The target is a frataxin-like domain protein from Neoehrlichia. Its binding site spans the face of a β-sheet and the helical residues beside it, and the binder is a nanobody. Nothing here is measured: the structures are predicted, and every effect on binding is a computational judgment of the modelled interface.

Target sequence: MVKSLSISQFQNLACESLNSLLFLIENADYNNVLECDSYEGLIKIASEKNEYVISKHDFSMQIWVSSPLSGSVRFSYDSDLKIWCNEAGCNLVEFIKKEMHLLFNIVI

Starting nanobody: QVKLQESGGGLVQPGGSLRLSCASSVPISKFYDMGWYRQAPGKQRELVAGIRSDGTTKYADSVKGRFTISRDDAKNTVFLQMNSLTTEDTAVYYCNAIEYTSYYFREYWGQGTQVTVSS

Modelled complex:
Amino acid sequence: MVKSLSISQFQNLACESLNSLLFLIENADYNNVLECDSYEGLIKIASEKNEYVISKHDFSMQIWVSSPLSGSVRFSYDSDLKIWCNEAGCNLVEFIKKEMHLLFNIVI
Amino acid sequence: QVKLQESGGGLVQPGGSLRLSCASSVPISKFYDMGWYRQAPGKQRELVAGIRSDGTTKYADSVKGRFTISRDDAKNTVFLQMNSLTTEDTAVYYCNAIEYTSYYFREYWGQGTQVTVSS
């Protein structure tokens, strides 16, 4: 079965994943329609009408997304597949790519 | 407005005990979870202990067996009982609370309380 992560392993993976995701969004935002802020373990992505929050949640060892389209969505790390998956089986990166395209016409 | 106020920090000798309190301005039953983090100089803030609304708890390995988190919903307060303290427990301790709904989540932090373990 999936090997459980230590809190330290989770923190490293989550921070690394959030940094990579922020990099992808910022580089794809050619027209600078988004305001992106980063804090320890948290990303805010905002436009005039919409705000995303993407955050690590240490207690649950998950990445959480607050989406203006989808509401609250939680992603757990699958150590075998080495991806973050939500309860519906969707990959975090693919989830964000789809919504950035739908809301902001940003192609990642 | 949600406010979290820590108390109970201070100076204590190694081997001693302290009990931290975190009083909430709103019913704590409304939070998905609450917890205590700590940050020592030059280190990242780390989870020390967490407690969910159903009473489920989680502890950092470094504090298991020495620290106990508890909640009192009637007093809107979460506690951290810290026993067998060592100098490595010296840090600012922060109370944290999480709101989670199907529409959004929100994180709240207290201002912190200093714990110093020194001979």
């Amino acid at each position: 079965m999936v090997k459980s992560l230590s809190i330290s392993q989770f923190q490293n993976l989550a921070c690394e994943s959030l940094n990579s995701l922020l990099f992808l969004i910022e580089n794809a935002d050619y027209n600078n329609v988004l305001e992106c802020d980063s804090y320890e373990g948290l990303i805010k992505i905002a436009s005039e009408k919409n705000e995303y929050v993407i955050s690590k949640h240490d207690f649950s060892m998950q990445i959480w997304v607050s989406s203006p389209l989808s509401g609250s969505v939680r992603f757990s790390y699958d150590s075998d597949l080495k991806i973050w998956c939500n309860e519906a089986g969707c990959n975090l990166v693919e989830f964000i790519k789809k919504e950035m395209h739908l809301l902001f016409n940003i192609v990642i | 407005q949600v406010k979290l106020q820590e108390s109970g920090g201070g100076l204590v000798q190694p081997g001693g005990s302290l009990r931290l309190s975190c009083a909430s301005s709103v019913p704590i039953s409304k939070f998905y979870d609450m917890g205590w983090y700590r940050q020592a100089p030059g280190k990242q803030r780390e989870l020390v202990a967490g407690i969910r609304s159903d009473g489920t708890t989680k502890y950092a390995d470094s504090v298991k067996g020495r620290f106990t988190i508890s909640r009192d919903d009637a007093k809107n307060t979460v506690f951290l009982q810290m026993n067998s303290l060592t100098t490595e427990d010296t840090a600012v301790y922060y109370c944290n609370a999480i709101e989670y709904t199907s529409y959004y989540f929100r994180e709240y932090w207290g201002q912190g309380t200093q714990v110093t373990v020194s001979s």

Residues are numbered sequentially along each chain, not by an antibody scheme. At the start, the binder's CDR3 loop covers the sheet. Its F105 lies against target V53, S55, W64, V65 and S66, its I98 and Y100 also meet W64, and its T101, S102 and Y104 make backbone hydrogen bonds with target S72. Nearby, R52 and K58 of CDR2 rest on target F59. Each mutant is compared with the working design, the best so far.

The first mutant carries K58L and Y103R, and against the starting nanobody it is predicted to bind tighter. Binder L58 keeps the lysine's contact with target F59 but gives up target I7, while position 103 only grazes the target before and after. Binder R52 also loses a hydrogen bond to target S60. An uncharged leucine may suit the F59 ring better, though neither change is tested alone. Both enter the working design.

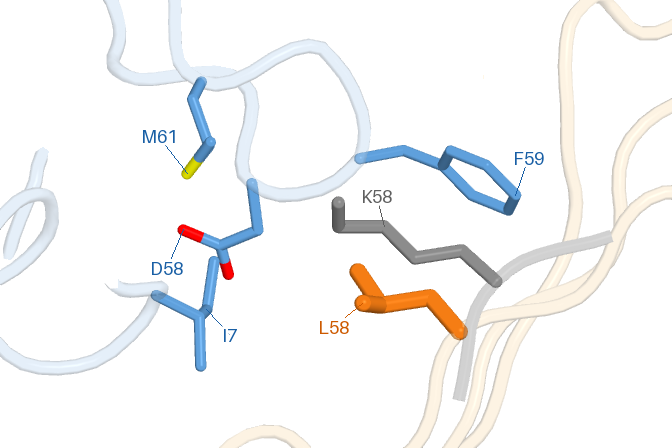
K58L beside target I7, D58, F59 and M61, with the old side chain gray, the new one orange and target residues blue. Each close-up shows one of several predicted models, with close polar atoms joined by dashes; the discussion ignores those that don't recur across predictions.

Here T56V with L58F sharply lowers predicted binding. In the working design, T56 brushes target F59 and L58 sits against it, but the mutant cannot be placed reliably on the target. Phenylalanine may be too bulky there, or the threonine hydroxyl may be missed.

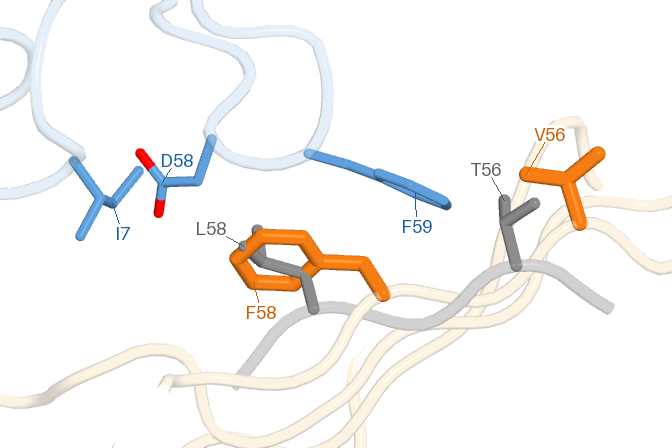
L58F and T56V near target I7, D58 and F59.

The binder is next changed by I98S and Y100W, and what follows is impaired binding in the model. Binder S98 still touches target W64, but swaps isoleucine's packing against target H57 for a hydrogen bond. Binder W100 keeps the tyrosine's neighbours and adds target V73, yet loses the hydrogen bond to target R74. The new contacts apparently do not repay the losses.

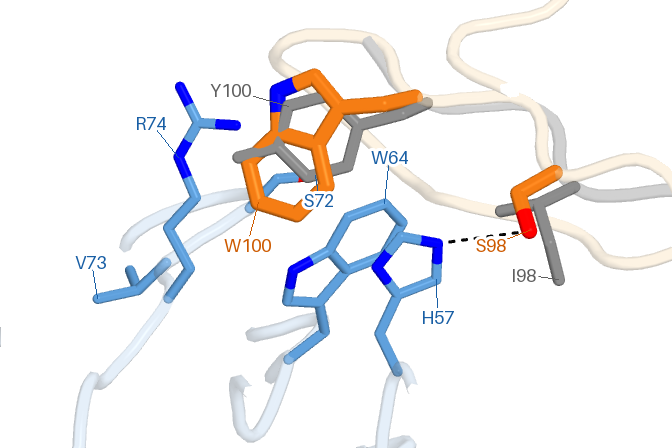
Y100W and I98S with target H57, W64, S72, V73 and R74.

Once R52W and T56W are introduced, the binder is expected to hold the target far more loosely. Binder R52 lies against target F59 beforehand, with T56 at its fringe, and afterwards no dependable binding arrangement emerges. Two large indole rings may overcrowd this corner.

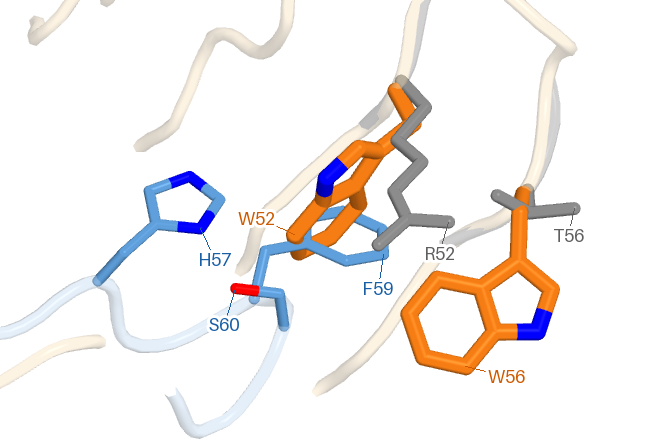
T56W and R52W, laid onto the working design's pose, near target H57, F59 and S60.

Another mutant combines Y32D and L58I, and the computed outcome is a steep decline. In the working design, Y32 of CDR1 leans on target H57 and W64, and L58 on target F59. The mutant's placement is too uncertain to tell whether the lost ring, the added charge or isoleucine's different branching is responsible.

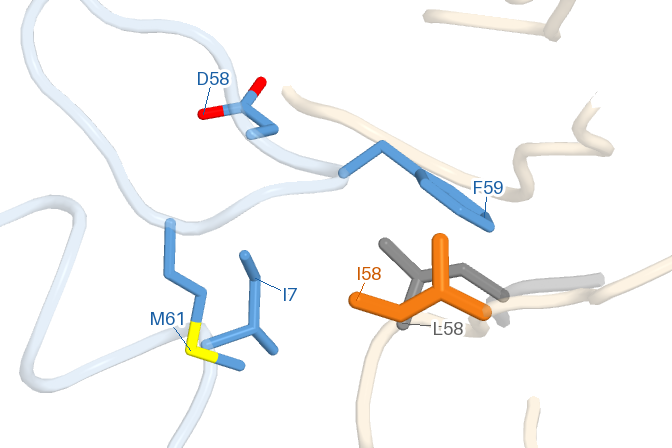
L58I with target I7, D58, F59 and M61.

The F105D mutant is one to drop, with much worse predicted binding. Phenylalanine at this binder position covers the sheet around target V53 and W64, and with aspartate the model finds no convincing complex. A short, charged side chain probably cannot fill that largely nonpolar patch, and burying a carboxylate is costly.

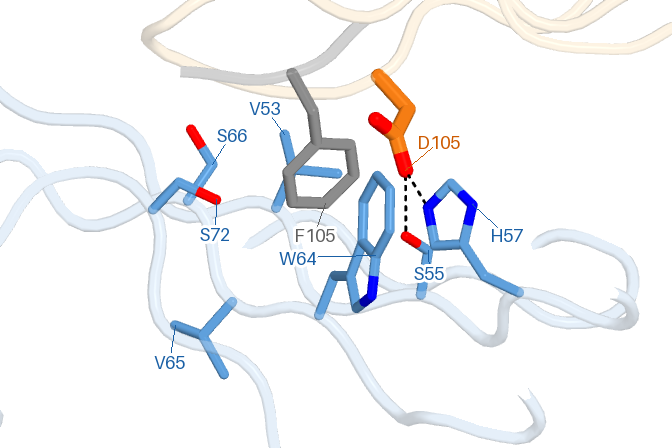
F105D among target V53, S55, W64, V65 and S66.

Set against the working design, the mutant with Y32I and I51F is predicted to bind far more weakly. Binder I32 retains target W64 but loses H57, and F51 skims target F59 just as isoleucine does. Elsewhere, binder L47 gains target F59 while binder F105 loses target S55. These modest shifts do not readily explain so large a fall.

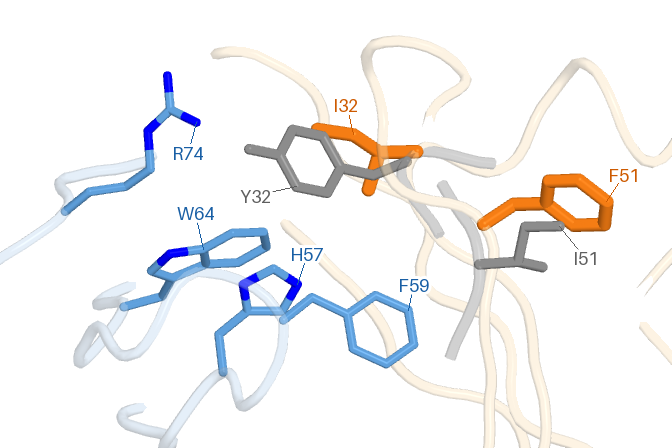
Y32I and I51F with target H57, F59, W64 and R74.

Pairing Y100L with T101D greatly lowers modelled binding. Binder Y100 reaches target W64, S72 and R74 and hydrogen-bonds to that arginine, whereas leucine reaches only W64. Binder D101 preserves the backbone hydrogen bond to target S72. The shrunken footprint at 100 is a plausible cause, although the new charge at 101 may contribute.

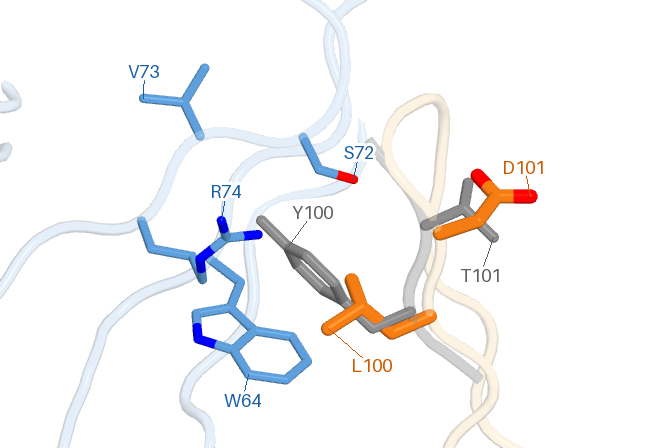
Y100L and T101D beside target W64, S72, V73 and R74.

The binder is changed by F105P, and severe impairment is predicted to follow. The phenylalanine's broad contact with the target sheet gives way to a complex with no settled geometry. Proline lacks the aromatic ring's reach and also restricts the backbone, so it may both vacate the patch and distort CDR3.

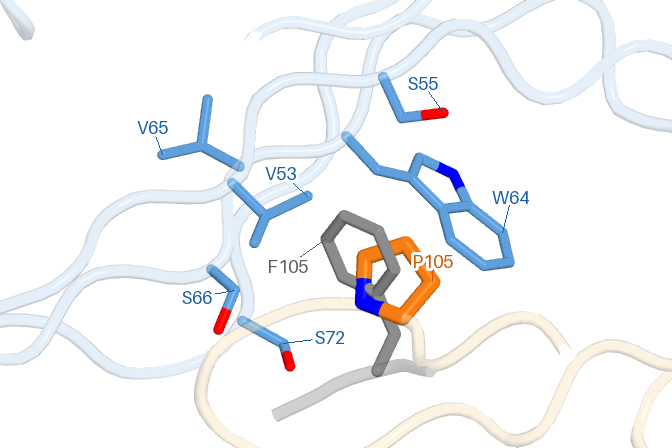
F105P, laid onto the working design's pose, with target V53, S55, W64, V65 and S66.

With S102G in place, the binder is expected to bind much more loosely. Binder S102 pairs with target S72 through a hydrogen bond between their backbones. Glycine could in principle make the same bond, yet the mutant has no trustworthy placement. Its extra flexibility may unsettle the loop shape that presents the backbone.

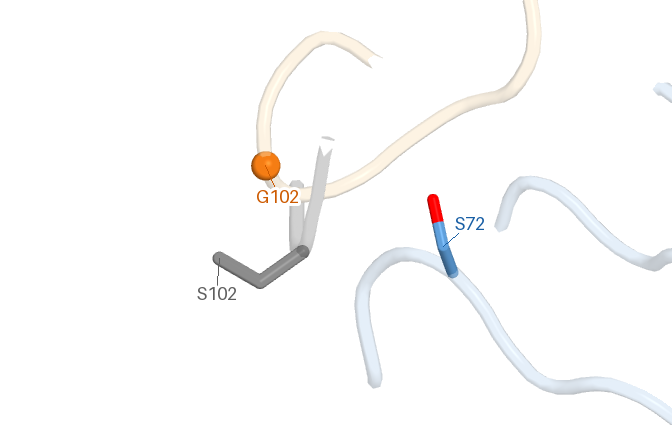
S102G, laid onto the working design's pose, opposite target S72.

The changes T56Y and Y100F are made together, and the predicted result is a large decline. Phenylalanine removes the hydroxyl from binder Y100, a residue that hydrogen-bonds to target R74, while tyrosine adds bulk where binder T56 only skirts target F59. Either could matter, and the modelled complex is too uncertain to separate them.

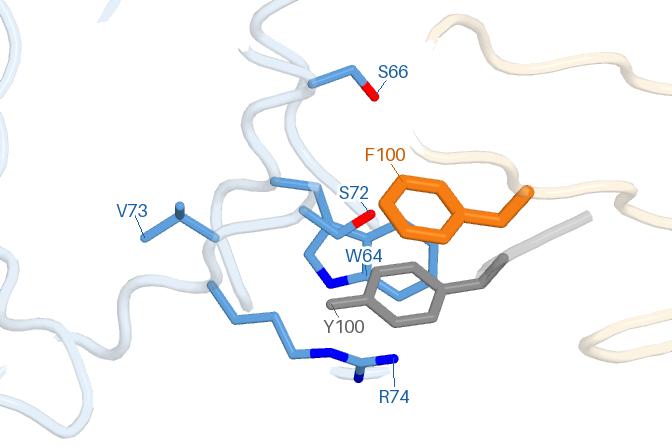
Y100F with target W64, S66, S72, V73 and R74.

The S102N mutant brings no clear gain or loss in predicted binding. Asparagine keeps the backbone pairing with target S72, and binder T56 settles against target F59. Read alongside glycine, this suggests that position 102 depends more on backbone shape than on serine itself. The working design retains S102.

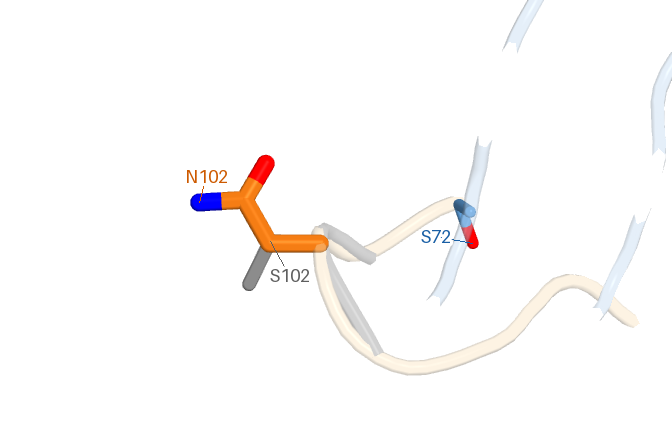
S102N opposite target S72.

Compared with the working design, the mutant bearing Y32E and S53P binds tighter in the model. Binder position 32 exchanges packing against target H57 and W64 for a salt bridge with target R74. Binder position 53 has no lasting target contact as either residue. Glutamate may supply a useful complementary charge and proline may stiffen CDR2, but the credit cannot be divided. Binder T56 also gains contact with target F59, and both changes are carried forward.

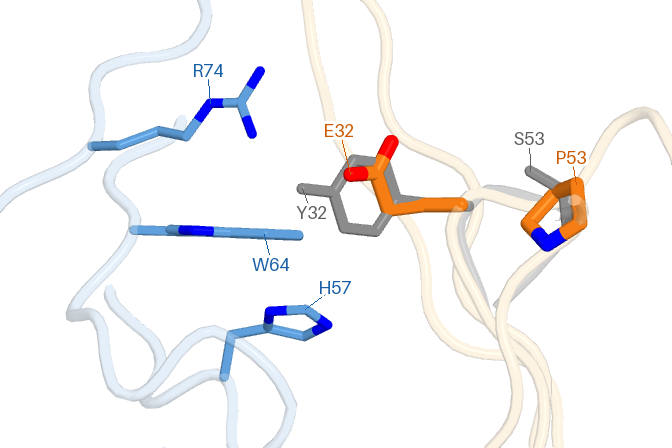
Y32E and S53P with target H57, W64 and R74.

Here R52N and F105N strongly reduce computed binding. Binder N52 still meets target F59. Binder N105 keeps target W64 and adds a hydrogen bond to S72, but no longer covers V53, S55, V65 or S66. That loss fits the earlier signs that position 105 needs a broad nonpolar side chain, though the change at 52 may share the blame.

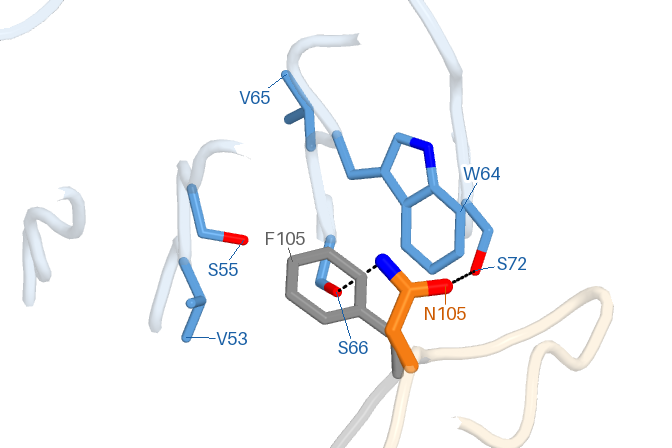
F105N among target V53, S55, W64, V65, S66 and S72.

The binder then receives G50Y and I51M, and predicted binding is heavily impaired. Both original residues lie at the margin of target F59, and the mutant finds no well-defined position on the target. A tyrosine may not fit where glycine has no side chain at all, but the methionine's part is unknown.

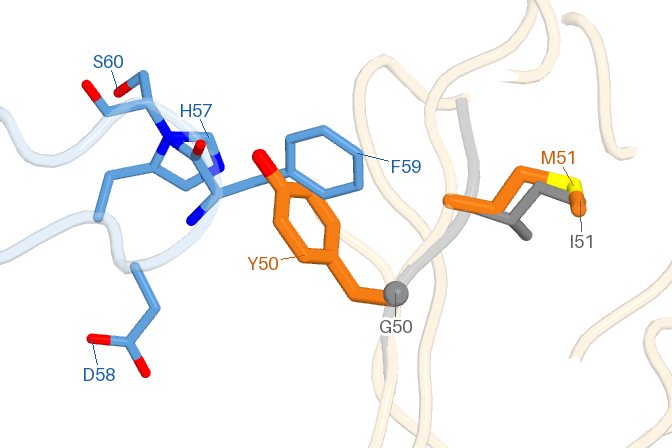
G50Y and I51M, laid onto the working design's pose, near target H57, D58, F59 and S60.

Once Y100S is made, the binder is predicted to hold the target more loosely. Serine still contacts target W64 and hydrogen-bonds to R74, but the ring's packing against S72 and R74 disappears. Binder E32 gains contact with W64 and binder E107 gains a hydrogen bond to target S55, without making up the difference. Tyrosine's flat surface therefore seems to matter in addition to its hydrogen bond.

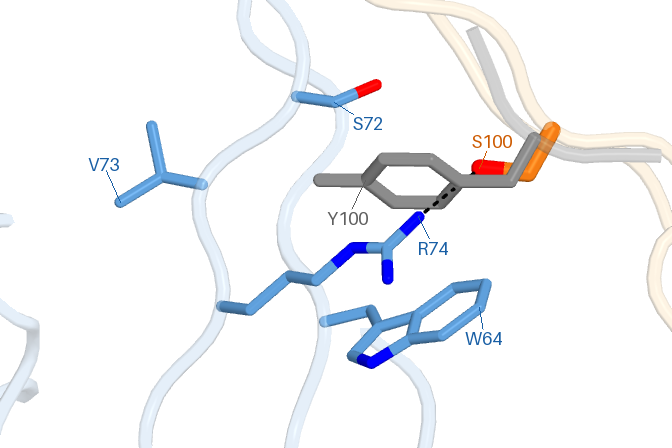
Y100S beside target W64, S72, V73 and R74.

A single change, E107F, is made to the binder, and the computed outcome is an improvement. Glutamate lightly touches target L42 and S55, and phenylalanine touches target S55 and K56 just as lightly, so direct contacts do not explain the gain. Removing a charge or altering the base of CDR3 might help. F107 joins the working design.

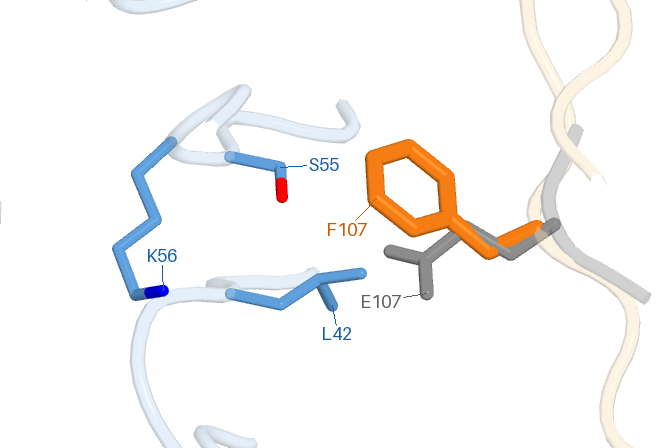
E107F near target L42, S55 and K56.

The mutant with I51W and R52F is set aside, as it is predicted to bind far worse. Binder F52 rests on target F59 as arginine does, while W51 loses even the isoleucine's glancing contact. Binder L47 gains F59 as binder T56 loses it, and binder E32 regains its salt bridge to target R74, which the current working design lacks. The larger rings may reshape CDR2, but the contacts leave the size of the drop unexplained.

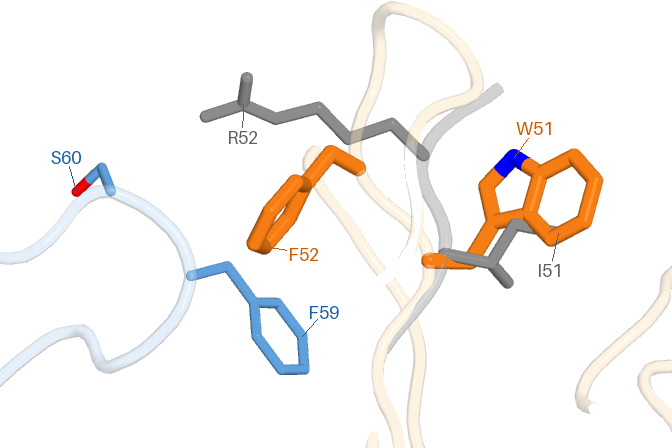
R52F and I51W beside target F59 and S60.

The best design overall carries Y32E, S53P, K58L, Y103R and E107F. It is predicted to bind far better than the starting nanobody, and its interface is modelled with confidence.

Final nanobody: QVKLQESGGGLVQPGGSLRLSCASSVPISKFEDMGWYRQAPGKQRELVAGIRPDGTTLYADSVKGRFTISRDDAKNTVFLQMNSLTTEDTAVYYCNAIEYTSRYFRFYWGQGTQVTVSS

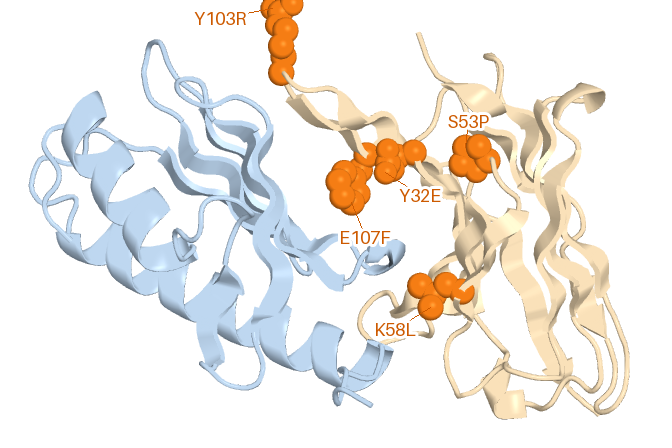
The whole final complex, with the target pale blue, the binder pale orange and the side chains that differ from the start as orange spheres.

Against this target, the predictions favor a CDR3 that covers the sheet around target W64 with aromatic side chains. Binder position 105 does best as phenylalanine, spread across target V53, S55, W64, V65 and S66. Position 100 does best as tyrosine, which combines broad packing with a hydrogen bond to target R74, and the nonpolar I98 sits alongside on target H57 and W64. Binder residues 101, 102 and 104 hold target S72 through backbone hydrogen bonds, with serine or asparagine acceptable at 102.

At the neighbouring patch, the favored arrangement surrounds target F59 with binder D33, R52, T56 and L58. Binder D33 and Y37 hydrogen-bond to target H57 and D58 respectively, and binder L47 meets target I7. The predicted gains come from around the CDR3 core: leucine at 58 with arginine at 103, glutamate at 32 with proline at 53, and phenylalanine at 107. The salt bridge from binder E32 is absent in the final model, so it is not a dependable anchor. The predictions argue against charged, polar or proline replacements at 105, smaller side chains at 100 and glycine at 102. They also disfavor new aromatic bulk in CDR2, although that evidence comes entirely from paired changes.